# A helical minibinder against ferredoxin FdxD

The starting design was an 82-residue minibinder that lay with its second and third helices against the target, the probable ferredoxin FdxD from Actinomycetes. All structures and outcomes here were computed, with each verdict coming from a model's rating of the predicted interface and none from an experiment.

Target sequence: MTDHDSKTEYGTRRLVVDRSVCAGHGLCYSRSPEVVDCDDSGYPVILQDALALDEHIAAAEEAVSVCPERALTLE

Starting binder sequence: PSVKDVAEEARREMIETLRRRLGEERLKAAESHVRLMVSLSADSVRRKFAKKGISDESEEAVLYLRRILEKNWRIIKRKYLG

Structure prediction before any mutation:
């Protein structure tokens, strides 16, 4: 019987951007460059692979907290 | 120069550039953005390199900060100076 665990990564946190809310301030990149990069227009690029490390979850929470538009969510 | 020295110099130069090109109302918002961005960038670099046991006076830490500041400065110039 094939286990679902082999392809499911439940418990891995995701950092999600709502581009309809984001104003491209670059502050999440300034705060947490370990987990958020930004493109040439200032919109965040989520380094999702980095969130597999527990030490980076705190950085992701800080990125969520710093955004004045609250465009980021840590799921 | 340390990460702190580079950050303070960058903040002053960025604000001076903005002051020369913006009126008082637009300057207030741009200055606040610069101050917050520089503070956050310096703090994040210092913490990153402290984890590695590397002084914030190292050229590696300073160059990393300059890269973050350069990218954010382009964003700020586009946003406020058009």
């Amino acid at each position: 019987m094939t286990d679902h665990d082999s392809k499911t990564e439940y418990g891995t946190r995701r950092l999600v951007v709502d581009r309809s809310v984001c104003a491209g301030h670059g502050l999440c990149y300034s705060r947490s460059p370990e987990v958020v990069d930004c493109d040439d227009s200032g919109y965040p690029v989520i380094l999702q692979d980095a969130l597999a490390l527990d030490e980076h979850i705190a950085a992701a929470e800080e990125a969520v907290s710093v955004c004045p538009e609250r465009a980021l969510t840590l799921e | 120069p340390s990460v702190k020295d580079v950050a303070e110099e960058a903040r002053r130069e960025m604000i001076e550039t903005l002051r020369r090109r913006l009126g008082e109302e637009r300057l207030k918002a741009a200055e606040s953005h610069v101050r917050l961005m520089v503070s956050l960038s310096a703090d994040s670099v210092r913490r990153k390199f402290a984890k590695k046991g590397i002084s914030d006076e190292s050229e590696e830490a300073v160059l990393y900060l300059r890269r973050i500041l350069e990218k954010n400065w382009r964003i700020i110039k586009r946003k406020y100076l058009g």

The site centred on target Leu27, Tyr29, Ser30 and Pro33. Binder Leu36 and Leu40 covered Leu27, binder Ile68 rested against Tyr29 and Pro33, and binder Ser41, Ser44 and Asn72 hydrogen-bonded to Ser30. Farther out, binder His33 met target His25, and binder Lys71 formed a salt bridge with target Asp37.

Each mutant was made from, and compared with, the best design so far, called the working design. All edits refer to the binder.

## 1. M37Q+L40F+I75L

M37Q+L40F+I75L came out behind in the prediction. Binder Leu40 had nestled among target Leu27, Ser30 and Arg31, and binder Ile75 against target Gly42. Phenylalanine may have crowded that first spot, but the mutant could not be placed reliably, and no single edit could be blamed.

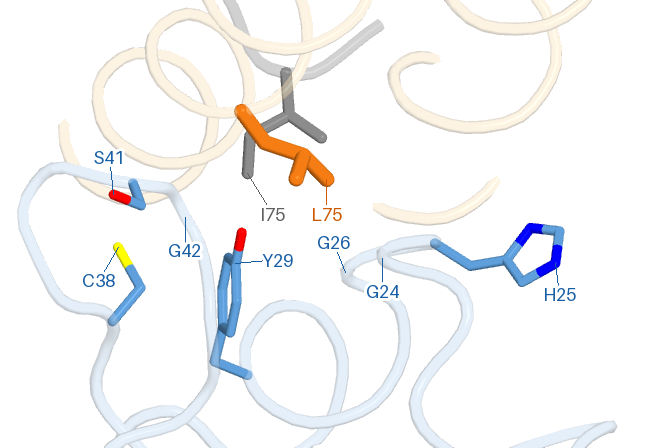
I75L near target Tyr29, Cys38 and Gly42, with the old side chain in gray, the new one in orange and target residues in blue. Only one of the repeated predictions is pictured each time, with dashes for its possible hydrogen bonds; the text follows the consensus of the predictions, so the two can differ.

## 2. M37Y

M37Y was predicted to be severely damaging. Binder Met37 had only grazed target Leu27 and Ser30, yet tyrosine left the complex without a dependable arrangement. The space probably suited a flexible chain better than a broad, rigid ring.

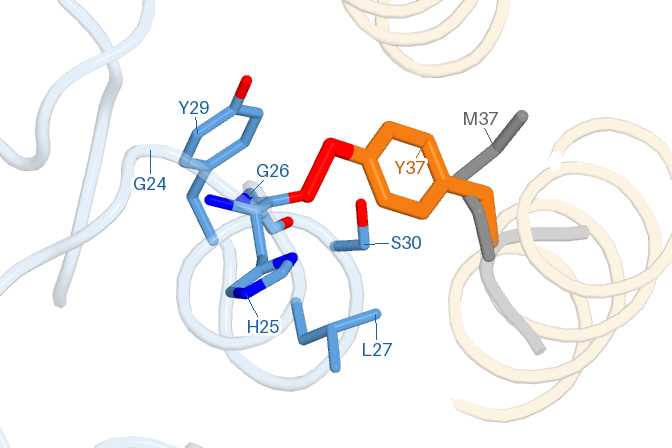
M37Y beside target Gly26, Leu27 and Ser30.

## 3. K48I

With K48I, the binder was predicted to bind far more tightly. Lys48 had made no lasting contact, whereas isoleucine settled against target Pro33 and Glu34, plausibly because a branched hydrocarbon covers a proline ring well. Binder Tyr64 also reached Pro33. Binder Arg47 switched its salt bridge from target Glu62 to Glu34 and hydrogen-bonded to the backbone of target Arg31, which lost its pairing with binder Asp43. K48I was carried forward.

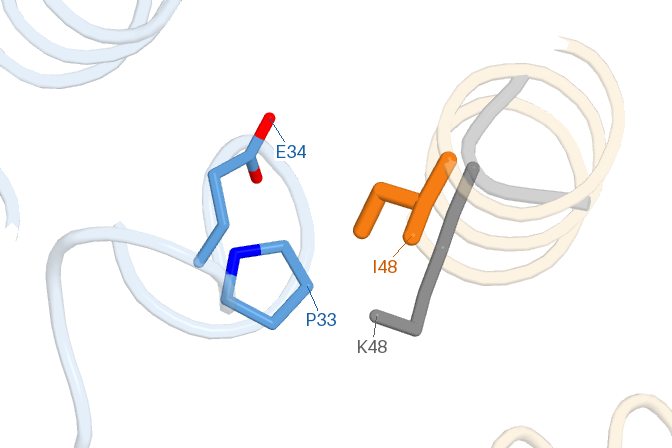
K48I with target Pro33 and Glu34.

## 4. D43L+K71N+R74G+R78P

By the score, D43L+K71N+R74G+R78P was far inferior, and it yielded no trustworthy placement. Binder Lys71 had lain along target Tyr29 and Cys38, bonding to Asp37 and the Cys38 backbone. Asparagine lacks that reach and charge, while glycine and proline could also have destabilized the third helix.

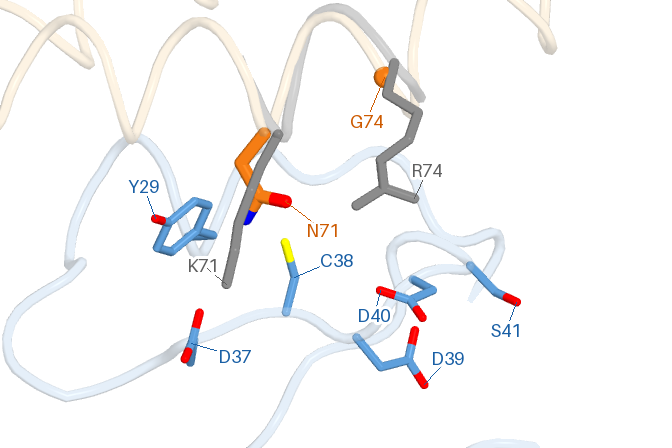
K71N+R74G, overlaid on the earlier design's pose, near target Tyr29, Asp37, Cys38 and Asp40.

## 5. L36M+I48L+K71L

L36M+I48L+K71L fell far behind in the prediction. Leucine could not supply the salt bridge or hydrogen bond of binder Lys71, and the other edits reshaped side chains covering target Leu27 and Pro33. With no clear binding geometry, the share of each remained unknown.

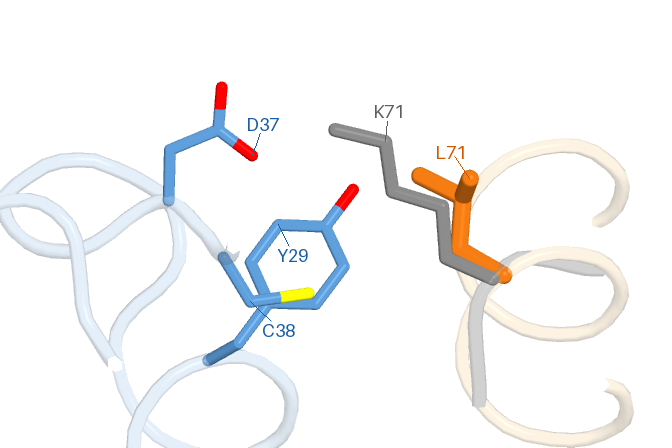
K71L, superimposed on the earlier pose, with target Tyr29, Asp37 and Cys38.

## 6. S44K+K51R+N72R

Much weaker binding was predicted for S44K+K51R+N72R, whose position on the target was unresolved. Binder Ser44 and Asn72 had both hydrogen-bonded to target Ser30. Long, positive replacements probably fitted poorly there, especially with target Arg31 next door.

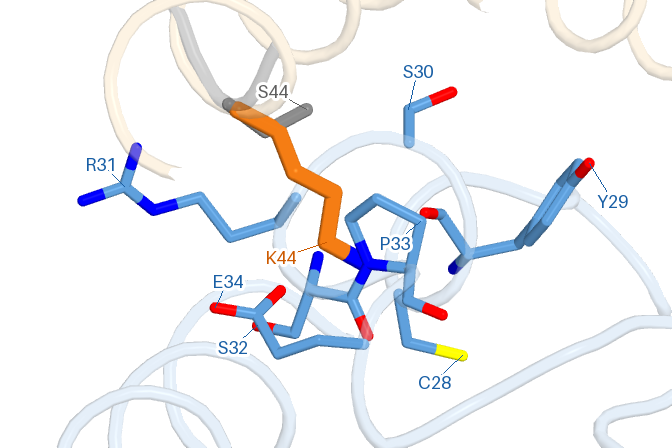
S44K, set onto the earlier pose, near target Ser30, Arg31 and Pro33.

## 7. H33N

H33N was predicted to be harmful. Binder His33 had leaned on target His25 and hydrogen-bonded to its backbone, while asparagine kept no consistent contact. The smaller amide apparently could not match the ring's reach or surface.

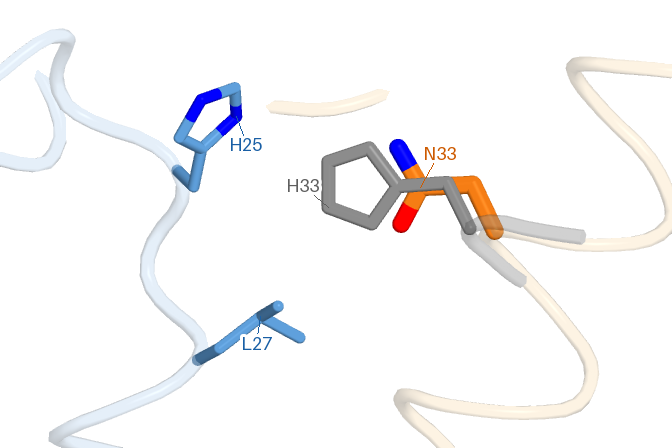
H33N beside target His25 and Leu27.

## 8. S41Q+I48V+I68M

S41Q+I48V+I68M came out far behind, with no reliable complex predicted. Glutamine lengthened a hydrogen-bonding partner of target Ser30, and both binder isoleucines around target Pro33 were replaced. Any of these edits might have upset a close fit.

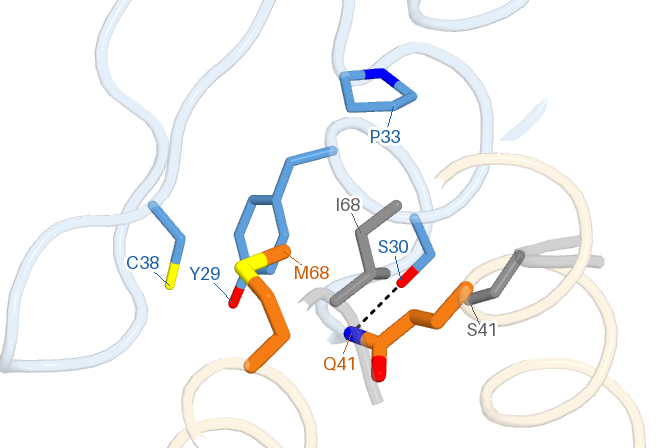
S41Q+I68M with target Tyr29, Ser30, Pro33 and Cys38.

## 9. M37N+R67I+I68Y+R78S

The prediction rated M37N+R67I+I68Y+R78S as highly damaging and gave it no definite placement. Binder Met37, Arg67 and Arg78 had only brushed the target, whereas Ile68 had fitted against target Tyr29 and Pro33. A bulky tyrosine there was one likely cause, though M37Y had shown that lightly engaged positions could matter too.

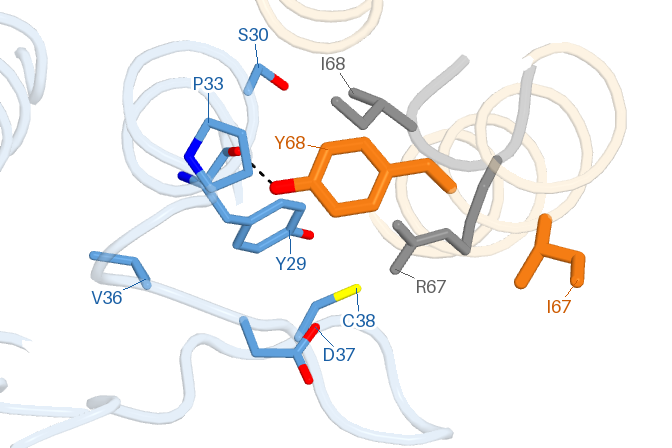
R67I+I68Y near target Tyr29, Pro33 and Asp37.

## 10. I48V+Y64S+I68Q+R78D

I48V+Y64S+I68Q+R78D was expected to bind much more weakly, and its orientation was uncertain. Binder Ile48, Tyr64 and Ile68 had all touched target Pro33, so smaller or more polar replacements probably stripped away its cover. The new aspartate may also have been repelled by target Asp40.

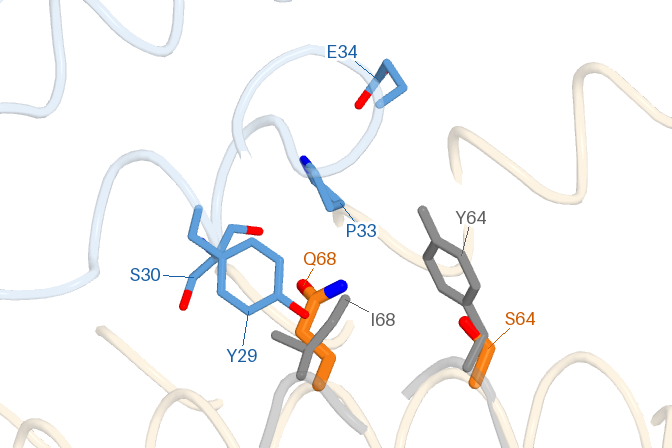
Y64S+I68Q, overlaid on the earlier pose, with target Tyr29, Pro33 and Glu34.

## 11. K51R

K51R alone was predicted to be harmless, finishing about level with the working design. Binder Lys51 had skimmed target Glu55, and arginine formed a salt bridge with target Glu34. Charge pairs at an interface's edge compete with water, which may explain the lack of gain. The edit was not kept from this mutant.

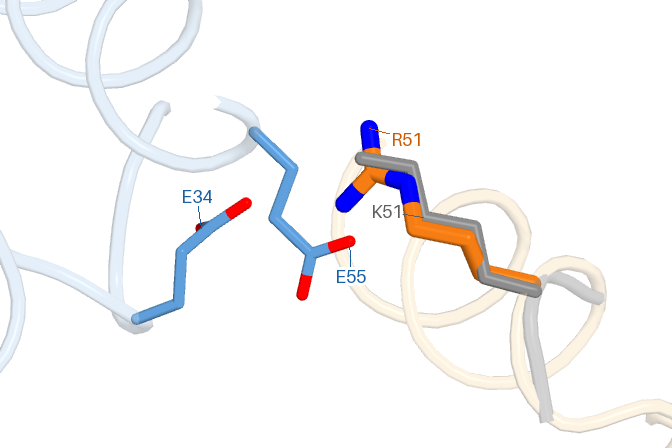
K51R with target Glu34 and Glu55.

## 12. E13R+S41T+K51R+N72D

E13R+S41T+K51R+N72D came out ahead in the prediction and became the working design. Binder Thr41 and Asp72 preserved their predecessors' hydrogen bonds to target Ser30, Arg51 lay against target Glu55 in a salt bridge, and position 13 stayed out of contact. Binder Met37 now met target Gly26, while binder Tyr64 left target Pro33.

Compact polar replacements evidently could fit around Ser30. Since K51R alone had been neutral, the gain probably needed at least one of the other edits, but none was isolated.

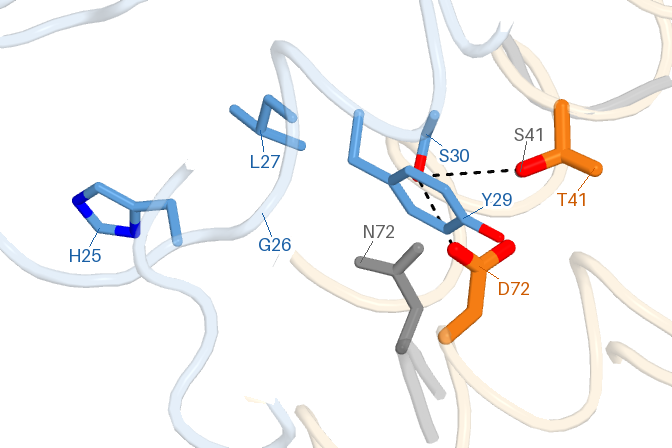
S41T+N72D near target Gly26, Tyr29 and Ser30.

## 13. E16D

E16D was predicted to be tolerated, with no real change, and was not adopted. It shortened a side chain on the binder's first helix while keeping its charge, and neither version engaged the target.

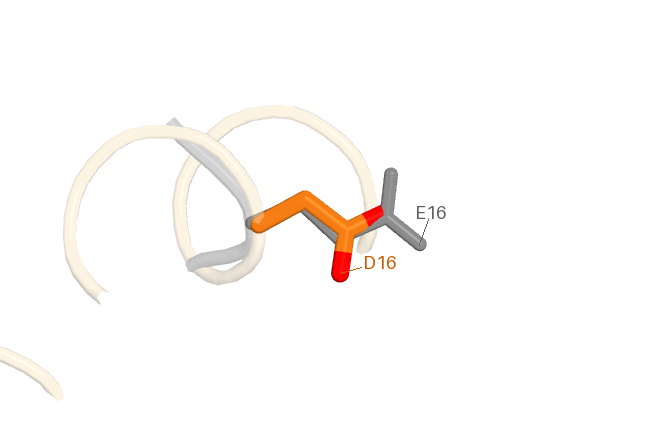
E16D, with no target residue close enough to be drawn.

## 14. L36P+I68V+K71I

L36P+I68V+K71I proved greatly inferior by the score and had no settled binding mode. Proline may have distorted the second helix where binder Leu36 had met target Leu27. Valine offered less surface to target Tyr29 and Pro33, and isoleucine could not replace the lysine's salt bridge to target Asp37.

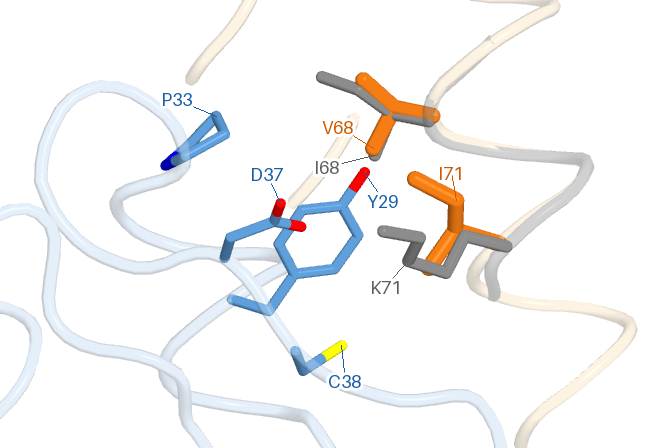
I68V+K71I, superimposed on the earlier pose, with target Tyr29, Pro33, Asp37 and Cys38.

## 15. L27F+V62L+G82Q

L27F+V62L+G82Q was predicted to be advantageous, and all three edits were carried forward. These binder positions lay in the second helix, the third helix and the terminal loop, respectively. None steadily touched the target before or after, so the contacts did not explain the gain. The larger hydrophobic side chains might have firmed up the binder's own fold.

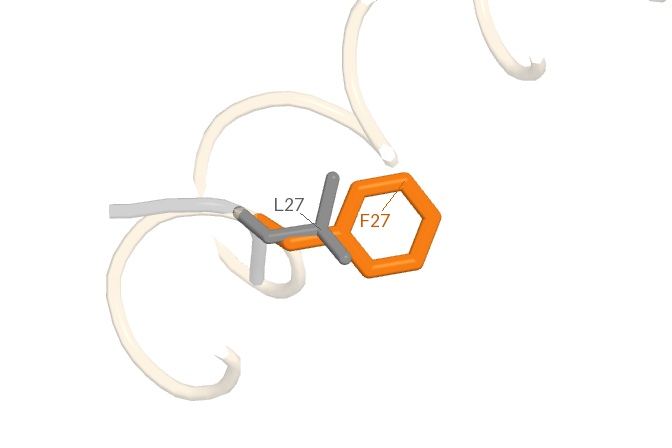
L27F on the binder, with no target residue near enough to show.

## 16. R11E+E16D+V34A

R11E+E16D+V34A came out about even in the prediction and was set aside. The edited positions had no persistent target contact in either form. Binder Thr41 lost its hydrogen bond to target Ser30, suggesting that this particular bond was dispensable.

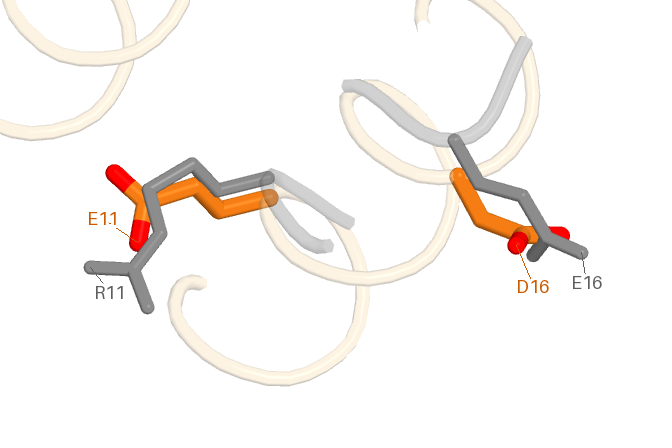
R11E+E16D, with no target residue in drawing range.

## 17. M37L+I48Y+K79L

M37L+I48Y+K79L was predicted to be very harmful. Binder Leu37 kept target Gly26 and added Leu27, but binder Tyr48 lost the isoleucine's contact with target Pro33, retaining only Glu34. Binder Leu79 gave up the lysine's hydrogen bond to the backbone of target Ala23.

Binder Arg47 also swung from target Glu34 back to Glu62, and binder Lys71 lost its bond to the target's Cys38 backbone. The partial undoing of what K48I had brought plausibly contributed.

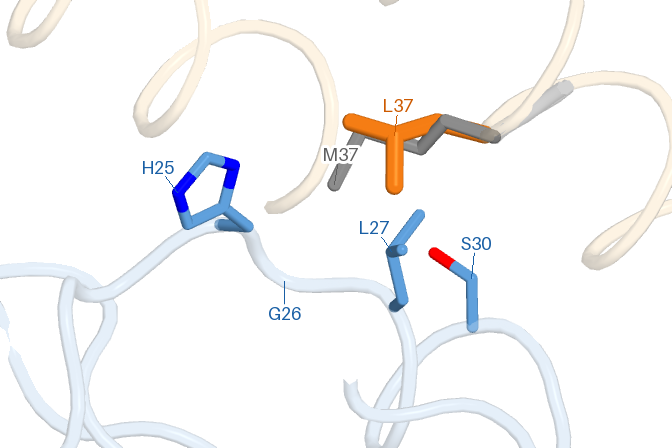
M37L near target His25, Gly26, Leu27 and Ser30.

## 18. M37I+L40V+I68R+I75F

The prediction put M37I+L40V+I68R+I75F far behind, without a credible docked structure. All four original side chains had made nonpolar contacts, including binder Ile75 with target Cys38 and Gly42. A charge beside target Tyr29 and Pro33 could have been costly, as could the altered shapes elsewhere.

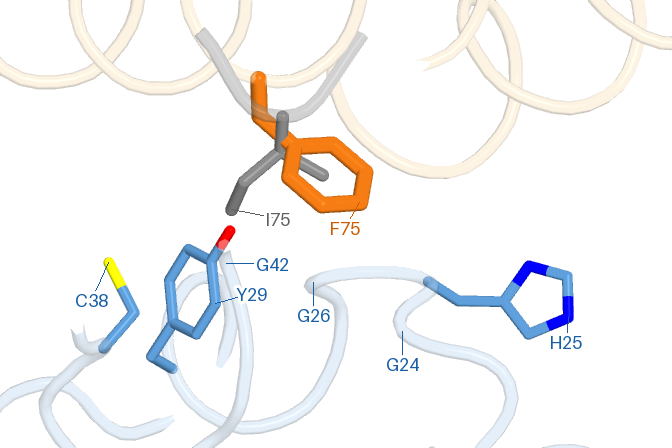
I75F near target Gly26, Tyr29, Cys38 and Gly42.

## 19. I76L

I76L was essentially equivalent by the score and was not retained. Neither isomer made lasting contact with the target from this spot on the third helix, consistent with the lack of effect.

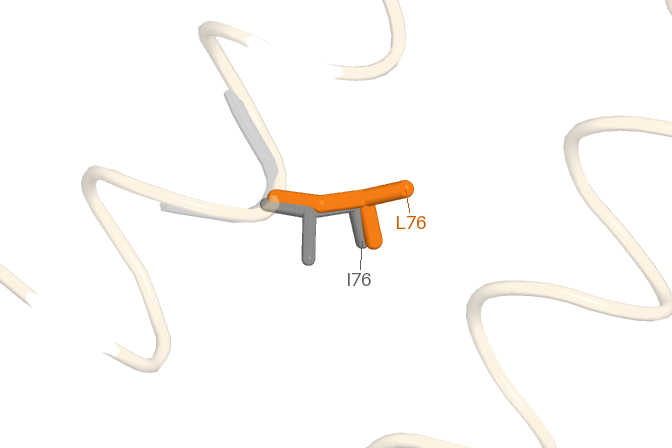
I76L, with no target residue close enough to appear.

## The resulting design

Mutant 15 was the best overall, far ahead of the start in the prediction and with a confidently modelled interface. It carried E13R+L27F+S41T+K48I+K51R+V62L+N72D+G82Q, and in this complex binder Arg51 paired with target Glu34.

Final binder sequence: PSVKDVAEEARRRMIETLRRRLGEERFKAAESHVRLMVSLTADSVRRIFARKGISDESEEALLYLRRILEKDWRIIKRKYLQ

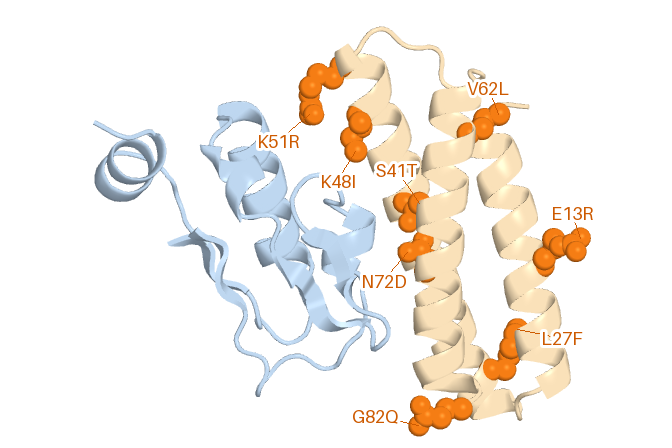
The whole final complex, with the target in pale blue, the binder in pale orange and side chains that differ from the start as orange spheres.

## What FdxD wants from a binder

The predictions favored well-fitted aliphatic side chains over the target's nonpolar surface: binder Ile48 and Ile68 around target Pro33 and Tyr29, binder Leu36 and Leu40 over target Leu27, binder Met37 at target Gly26, and binder Ile75 by target Cys38 and Gly42. Isoleucine at 48 had the clearest support, being the only edit to give a large gain by itself.

Around target Ser30, they favored compact polar residues at binder positions 41, 44 and 72. Toward the edges, the preferred designs kept binder His33 against target His25, binder Arg47 and Arg51 near the target's glutamates, and binder Lys71 reaching along target Tyr29 to Asp37 and Cys38. Every mutant lacking Lys71 fell far behind, although each carried other edits.

Single edits argued against tyrosine at binder position 37 and asparagine at 33. Combined edits argued, less directly, against prolines in the contacting helices, long side chains around target Ser30, and replacing either isoleucine beside target Pro33.